Antibody side chains at a charged site on an AlpA family regulator

This site asks an antibody to cover a surface where positive and negative side chains sit close together, mixed with small nonpolar residues and exposed backbone. Any polar group that gets buried gives up water and needs a suitable partner in return. The target is an AlpA family phage regulatory protein from Enterobacterales, and the binder is an antibody Fv. All structures and effects on binding described here come from computation, with nothing measured.

Target sequence: MDIGFTLPEVGLIREKTVLQYIAPVSRSTLWNWRKQGKFPAPCKMGDNTNGYRAKDLREWLAGLEVSGA

Starting Fv: VH: QVQLVQSGAEVKKPGSSVKVSCKASGGSFSTHNIHWVRQAPGQGLEWIGRIIPVNGGTSYNQKFKGRATITADKSTSTAYMELSSLRSEDTAVYYCARGTNTSRYYFEYWGQGTLVTVSS VL: QIQLTQSPSSLSASVGDRVTITCSASSSTYYAYWYQQKPGKAPKAWIYYTDELASGVPSRFSGSGSGTDYTLTISSLQPEDFATYYCQQLGLGIVTFGGGTKVEIK

Backbone model:
């Protein structure tokens, strides 16, 4: 299914967008992944909202293994 | 001021095993990946695998799967790499390296290296 | 697994020369990472995310590229730049290094 989202090459991605299009898990699951070193640390966006560097997200995607390979 | 200090050089016979240690200091151990990379004399770098110390999760280069075992001890901030069934072509300097909390595959910090010599 | 071809394997150049090292991947990647290694020493992080310099790396170094082809450039070679440079790629959780480029100063 084509959902129309394209991860930009640079910039910050809001946590809401990450949860919707990049790592479709619950907010608590993403929080646990960060604490376990399984997901990149965020940046503050200046409004108590977490943002993630697009470059860190792209590396995270490249680091995913294929299940059962 | 992150430092990775490795165990000393080892001489091993073919067929035996070696276990190299990598003690981390000056930063958080459990939330950073520790990678192992080797370099045979006069040769390039070869990635062996990595561990996430907080939960012990590992990934390996397929070439070493079945022979390499990477572990971590959070209480001593030490990672280990064990290579079994050693052969002469396993003679190399073995490095540990650490990523960051945002870039897990950018090896910002490296240990000093451990020479492992496999000879009869 | 991604195969990396690094070119040239060695080069000699004069102080002040512009030097370019290439790294070609067998399939498309997001980023290249570069390491400098001097004889008898561990590698040092040099460039990450293709074009970001590691802390303390002189501004005469730069990186570029996308897809399968990446470069490291030294705009004006200095005597302290004698070293071997390795590129690194990441795909499907596997790290691969290029064969290295030895840079010698005439």
């Amino acid at each position: 299914m084509d959902i129309g989202f394209t991860l930009p090459e640079v910039g910050l991605i809001r946590e809401k967008t990450v949860l919707q299009y990049i790592a479709p898990v619950s907010r608590s699951t993403l929080w646990n992944w960060r604490k376990q070193g399984k997901f990149p640390a965020p940046c503050k966006m200046g409004d108590n909202t977490n943002g993630y560097r697009a470059k860190d997200l792209r590396e995270w995607l490249a680091g995913l293994e294929v299940s059962g390979a | 001021q992150v430092q990775l200090v490795q165990s000393g050089a080892e001489v091993k016979k073919p067929g035996s095993s070696v276990k190299v240690s990598c003690k981390a200091s000056g930063g958080s151990f459990s939330t950073h990946n520790i990678h192992w990379v080797r370099q045979a004399p006069g040769q390039g770098l070869e990635w062996i695998g990595r561990i996430i110390p907080v939960n012990g999760g590992t990934s390996y280069n397929q070439k070493f799967k079945g022979r390499a075992t990477i572990t971590a001890d959070k209480s001593t901030s030490t990672a280990y790499m064990e290579l079994s069934s050693l052969r002469s072509e396993d003679t190399a300097v073995y490095y540990c390296a650490r990523g960051t909390n945002t870039s897990r595959y950018y090896f910002e910090y490296w240990g000093q290296g451990t020479l492992v010599t496999v000879s009869s | 697994q991604i195969q990396l071809t690094q070119s040239p394997s060695s080069l000699s150049a004069s102080v002040g020369d512009r030097v370019t090292i290439t790294c070609s991947a067998s399939s498309s990647t997001y980023y290249a990472y570069w390491y400098q290694q001097k004889p008898g020493k561990a590698p040092k992080a040099w460039i990450y995310y293709t074009d970001e310099l590691a802390s303390g790396v002189p501004s005469r170094f730069s990186g570029s590229g996308s897809g399968t082809d990446y470069t490291l450039t030294i705009s004006s070679l200095q005597p302290e730049d004698f070293a071997t440079y390795y590129c690194q790629q990441l795909g499907l959780g596997i790290v691969t290094f290029g064969g290295g480029t030895k840079v010698e100063i005439k």

Heavy and light chain residues carry the prefixes H: and L:, numbered sequentially along each chain, and residues without a prefix belong to the target. In the starting model, the light chain and CDR-H3 meet a helical stretch running from K55 to G63, while the heavy chain also reaches Q36, A41 and E65. Each design is built on and compared with the current lead, initially the starting Fv.

The first design combines N to I at position H:101 with Y to N at position L:49. H:N101 rests against A41 and shares a backbone hydrogen bond with it, while L:Y49 lies across K55, D56 and E59 and hydrogen bonds to D56. The pair is predicted to be harmful. No reliable bound arrangement emerges, so losing the broad tyrosine contact is only a possible cause.

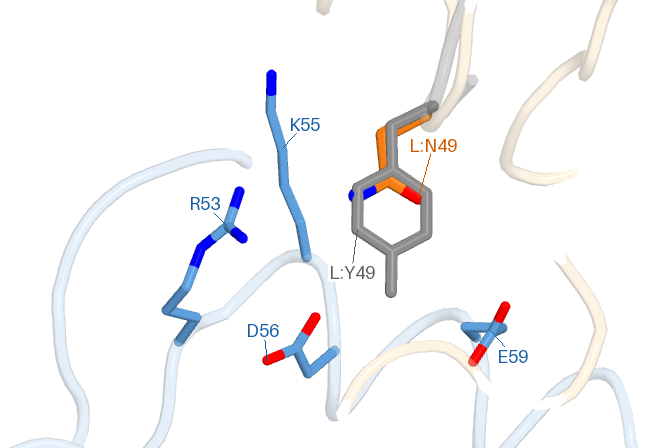
Y to N at position L:49 near R53, K55, D56 and E59, with the old side chain gray, the new one orange and target residues blue. These views use one predicted model apiece and draw its polar contacts as dashes; the text follows the consensus of the predictions, so the two can differ.

Next come V to T at position H:54 and G to A at position L:91. The valine, in CDR-H2, leans on Q36, and the glycine grazes A62. This is a better predicted binder and becomes the current lead. H:T54 keeps the packing and adds a hydrogen bond to the Q36 backbone, while L:A91 remains marginal. Threonine offers a hydroxyl within a valine-like shape, a plausible explanation, although neither replacement is tested alone.

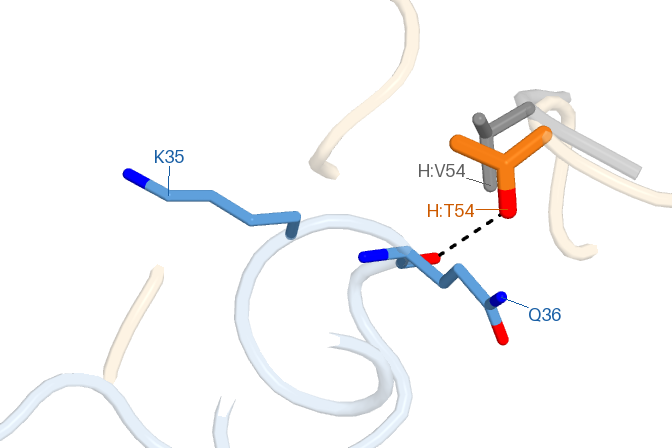
V to T at position H:54, beside K35 and Q36.

Another design pairs N to S at position H:33 with S to N at position H:103. H:N33 only brushes G37, whereas H:S103 in CDR-H3 hydrogen bonds to E59. The result is a poorer predicted binder. H:S33 has no consistent contact, and H:N103 bonds to D56 instead. H:N101 also leaves A41, and L:Y49 stops packing against D56. The longer amide may displace the loop, but either replacement could contribute.

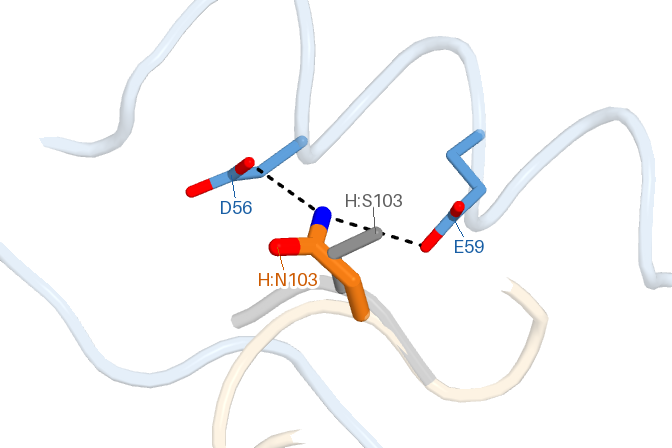
S to N at position H:103, with D56 and E59.

R to S at position H:104 removes an arginine that lies against K38 and hydrogen bonds to the G37 backbone, while its own backbone bonds to E59. The replacement is predicted to be harmful. Serine hardly reaches E59, H:N101 rearranges among P40, A41 and D56, H:T102 leaves A41, and a salt bridge between H:R50 and E65 disappears. The arginine seems to help seat the heavy chain in this lead.

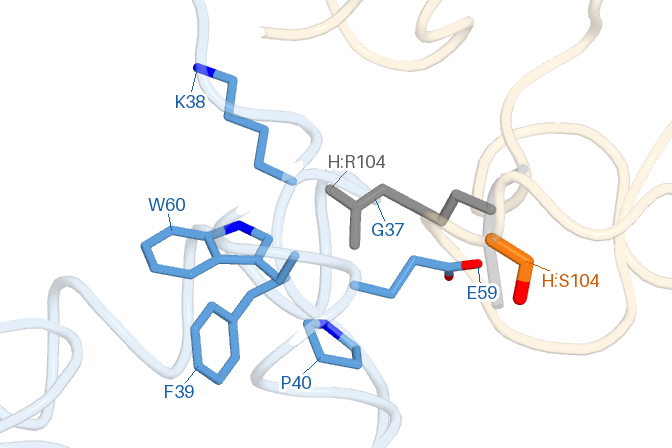
R to S at position H:104, with target residues including G37, K38 and E59.

H:T102 sits against A41, and T to K at position H:102 is predicted to be harmless, with no gain, so threonine stays. The lysine skims R53, D56 and E59 without forming a salt bridge, and H:N101 loses its hold on A41. Apparently the A41 contacts can be given up at little cost.

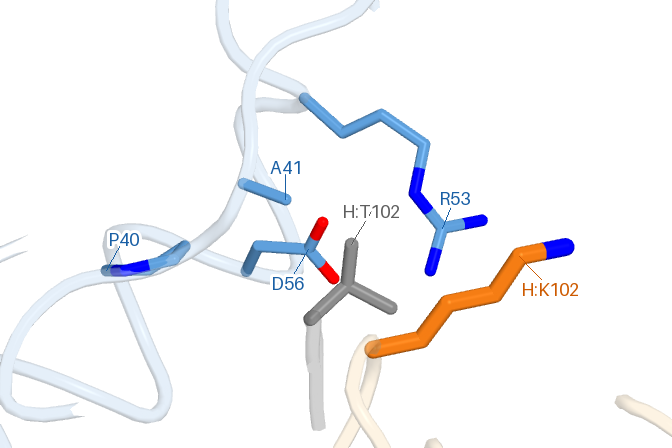
T to K at position H:102, near P40, A41, R53 and D56.

Y to N at position H:105 comes together with L to V at position L:92. The tyrosine covers E59 and G63, and the leucine touches V66 while bonding backbone to backbone with A62. Together they give a poorer predicted binder. L:V92 preserves both contacts, but H:N105 trades ring packing for a hydrogen bond to E59. Some contacts form elsewhere, while the H:S103 bond to E59 and the H:R50 salt bridge are lost. The missing ring is the likelier cause, though its effect is not isolated.

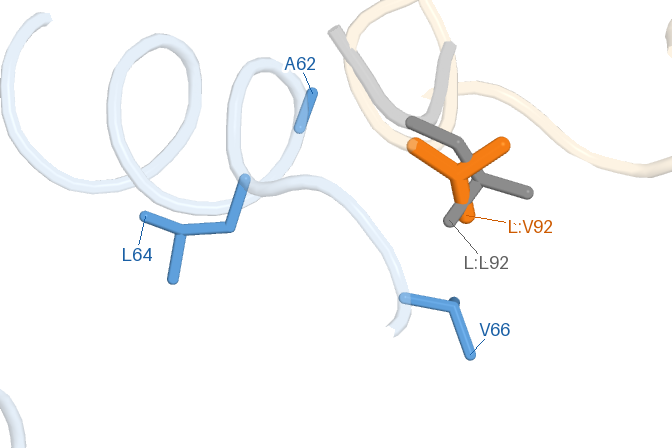
L to V at position L:92, beside A62, L64 and V66.

S to T at position H:30 adds a methyl group to a CDR-H1 residue that just reaches Q36. Predicted binding is about the same, and the current lead stands. Threonine makes only glancing contact with K35, Q36 and G37, probably too peripheral to matter.

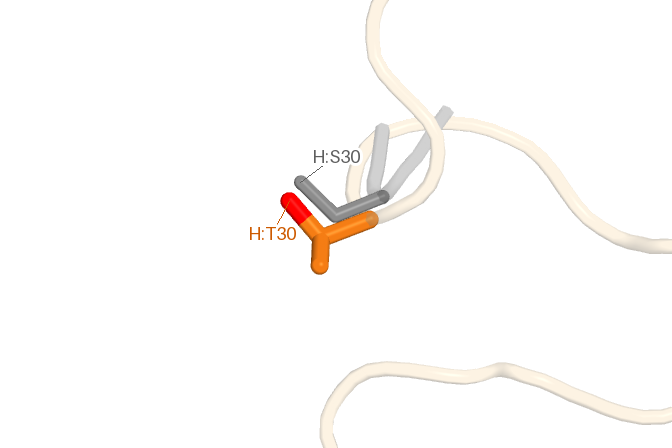
S to T at position H:30, with no target residue close enough to draw.

L to F at position L:92 puts a ring where leucine meets V66 and makes its backbone bond to A62. This is predicted to be harmless, but it brings no advantage and is not kept. Phenylalanine makes the same contacts, suggesting that the spot accepts more than one hydrophobic shape.

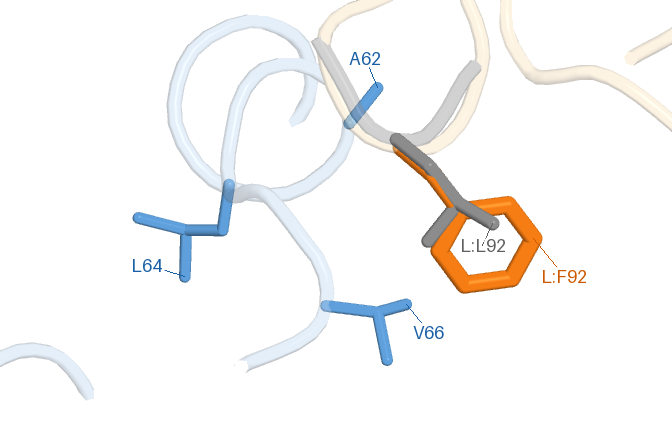
L to F at position L:92, with A62, L64 and V66.

Y to P at position H:106 changes a CDR-H3 residue that has only a faint contact with E59. The design is a far poorer predicted binder, and the model cannot place it on the target with confidence. So small a contact does not explain the loss. Proline restricts the backbone and removes its NH, and the ring may support neighbouring residues, so a distorted loop is a reasonable guess.

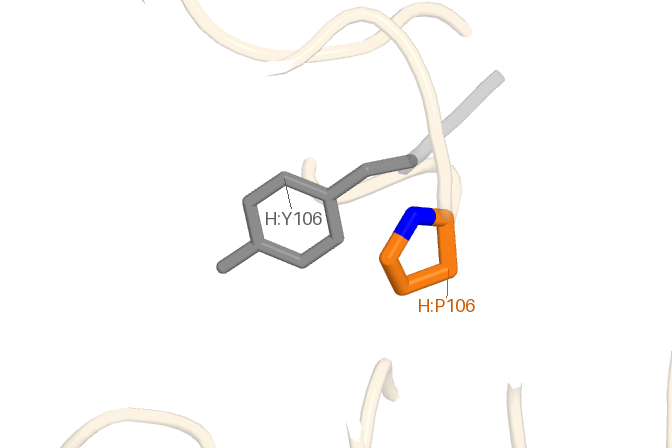
Y to P at position H:106, with no target residue within drawing range.

In CDR-L3, G to V at position L:93 adds a branched side chain where glycine shares a backbone hydrogen bond with A62. The change is predicted to be harmful. Valine contacts E65 and the A62 bond is gone. E65 loses its links to H:R50 and H:S59, and H:R104 releases G37. Glycine probably allows a close approach that valine obstructs, and new packing elsewhere does not compensate.

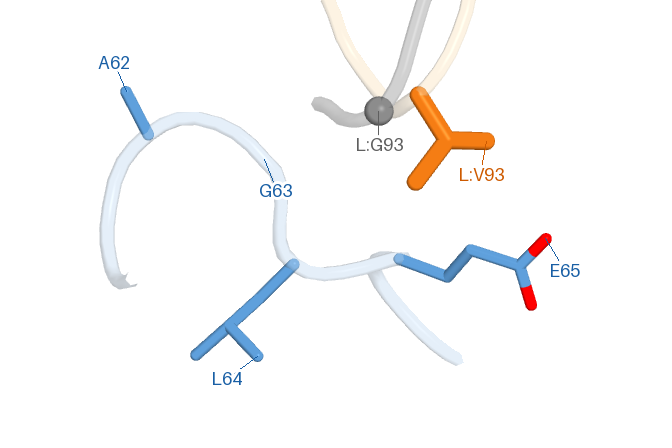
G to V at position L:93, alongside A62, G63, L64 and E65.

Y to K at position L:49 is paired with L to I at position L:92. The tyrosine spans K55, D56 and E59, and the leucine contacts A62 and V66. This combination is a poorer predicted binder. Yet L:K49 keeps the packing and forms salt bridges with D56 and E59, and L:I92 retains the leucine's contacts, so the contacts do not account for the result. The cost of stripping water from lysine near K55 may outweigh its bridges, or isoleucine may fit less well.

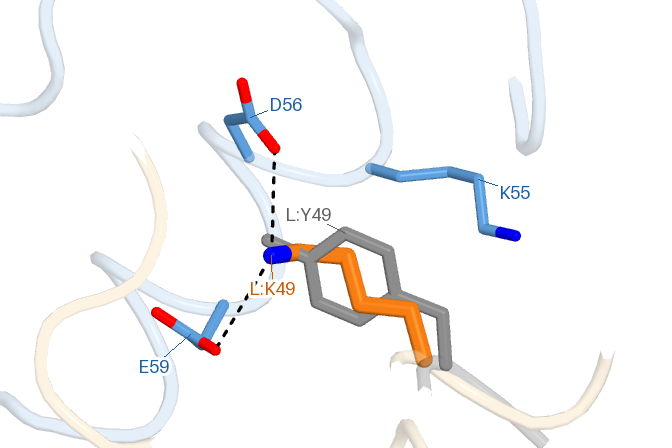
Y to K at position L:49, facing K55, D56 and E59.

S to D at position H:103 replaces the serine that hydrogen bonds to E59. It is predicted to be harmful, and no dependable complex is obtained. Aspartate would put a negative charge beside E59 where a hydroxyl could donate a bond. Together with the earlier asparagine design, this suggests a preference for a small neutral donor.

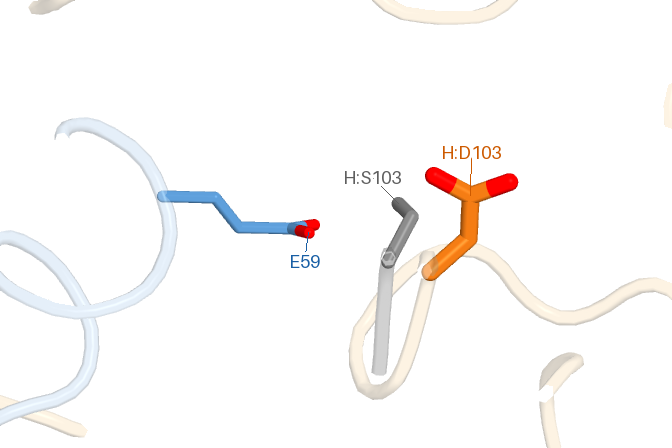
S to D at position H:103, next to E59.

Y to A at position L:30 removes a CDR-L1 ring that rests on R58 and A62. The replacement is predicted to be helpful and joins the current lead. Alanine still touches R58, and neighbouring L:Y31 now packs against E59 as well. Less bulk may let the loop settle more snugly on the helix.

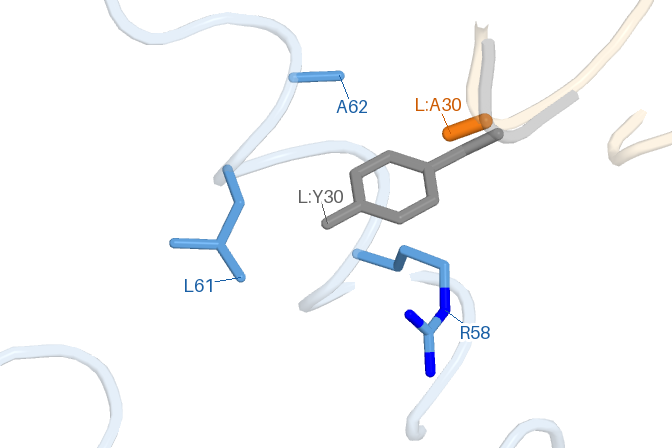
Y to A at position L:30, near R58, L61 and A62.

In CDR-H2, N to D at position H:55 alters a residue that scarcely contacts K38. The outcome is a better predicted binder, which becomes the current lead. Aspartate forms a salt bridge with K38, so the likely benefit is a complementary charge with almost no change in size.

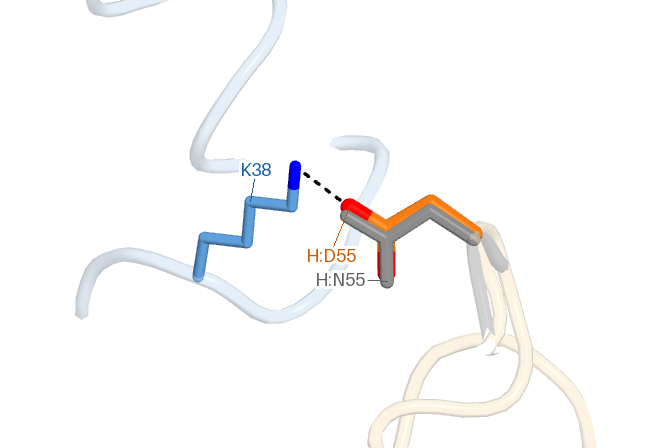
N to D at position H:55, beside K38.

Y to A at position L:49 trims the tyrosine that covers K55, D56 and E59 and bonds to D56. This is predicted to be harmful. Alanine reaches only K55, and heavy chain contacts shift, with H:T54 losing its bond to Q36. All three designs lacking this tyrosine fare worse, consistent with a need for its broad, uncharged ring and hydroxyl.

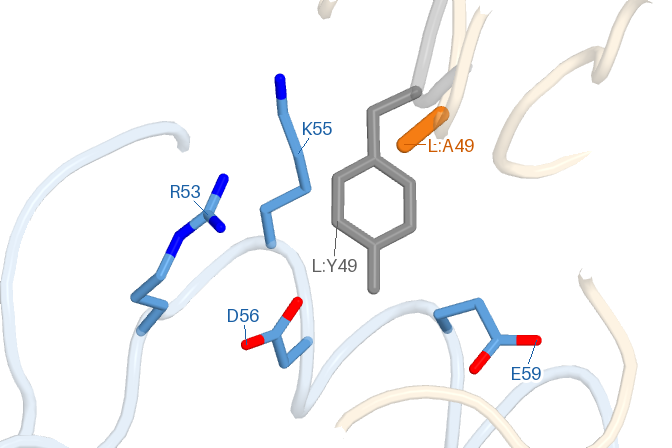
Y to A at position L:49, with R53, K55, D56 and E59.

A to W at position L:30 accompanies Y to R at position L:31. The alanine touches R58, and the tyrosine lies along K55, R58 and E59. The pair makes a poorer predicted binder. Tryptophan spreads over K55, R58, E59 and A62, while arginine gives up the helix for a salt bridge with E9. Renewed bulk at L:30, the loss of L:Y31, or both could be responsible.

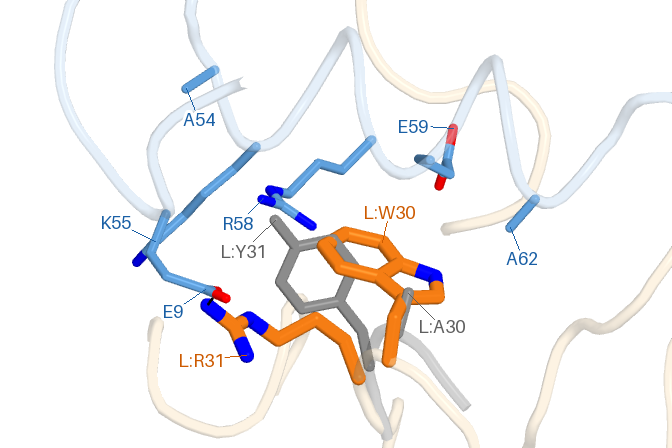
A to W at position L:30 and Y to R at position L:31, with target residues including E9, K55, R58 and E59.

R to P at position H:104 changes an arginine whose only clear contact in the current lead is its backbone bond to E59. Proline is predicted to be harmless, though no improvement, and is not adopted. It loses that bond and only grazes E59. The contrast with serine may reflect the different lead, in which arginine no longer holds G37 and K38, or proline may brace the loop in a way serine cannot.

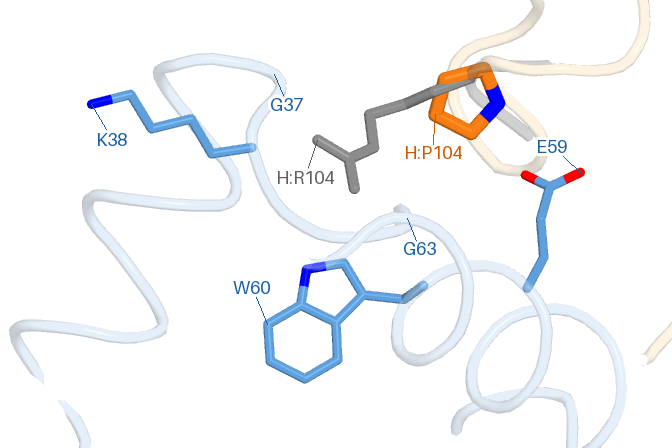
R to P at position H:104, near G37, K38, E59, W60 and G63.

The best design overall carries V to T at position H:54, N to D at position H:55, Y to A at position L:30 and G to A at position L:91. It is a far better predicted binder than the starting Fv, with moderate confidence in its modelled interface.

Its sequence: VH: QVQLVQSGAEVKKPGSSVKVSCKASGGSFSTHNIHWVRQAPGQGLEWIGRIIPTDGGTSYNQKFKGRATITADKSTSTAYMELSSLRSEDTAVYYCARGTNTSRYYFEYWGQGTLVTVSS VL: QIQLTQSPSSLSASVGDRVTITCSASSSTAYAYWYQQKPGKAPKAWIYYTDELASGVPSRFSGSGSGTDYTLTISSLQPEDFATYYCQQLALGIVTFGGGTKVEIK

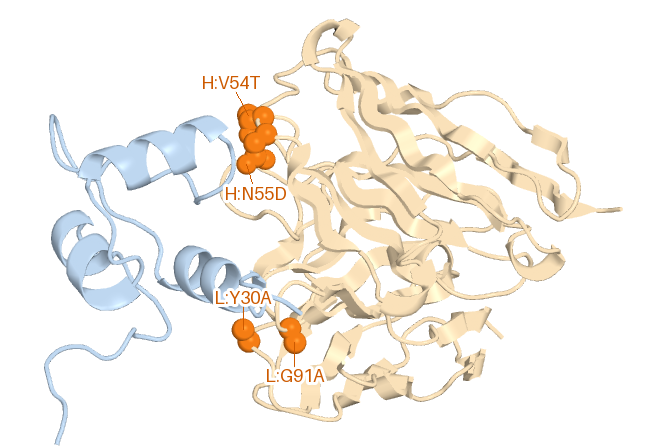
The whole final complex, with the target pale blue, the binder pale orange and side chains that differ from the start as orange spheres.

Against the target's charged helix, the predictions favor mostly neutral side chains that pack or donate hydrogen bonds. Tyrosine at L:49 has the clearest support, along with serine at H:103 facing E59. Tyrosines at L:31 and H:105 also look useful, although they are changed only in pairs, and L:30 does best small. L:Y33 on E59 and the acidic L:D51 and L:E52 by the R53 and K55 patch complete this face in the model, but are never varied.

Around the helix, the predictions favor aspartate at H:55 opposite K38, probably threonine at H:54 for the Q36 backbone, and leucine or phenylalanine at L:92 against V66. Glycine at L:93 preserves the backbone bond to A62 and leaves E65 available to H:R50 and H:S59. The changes to avoid are an acid at H:103, a branched side chain at L:93, serine at H:104 where arginine engages G37 and K38, and especially proline at H:106. A new salt bridge is predicted to help where it displaces little, while the designs that give up a well-packed tyrosine for one are poorer predicted binders.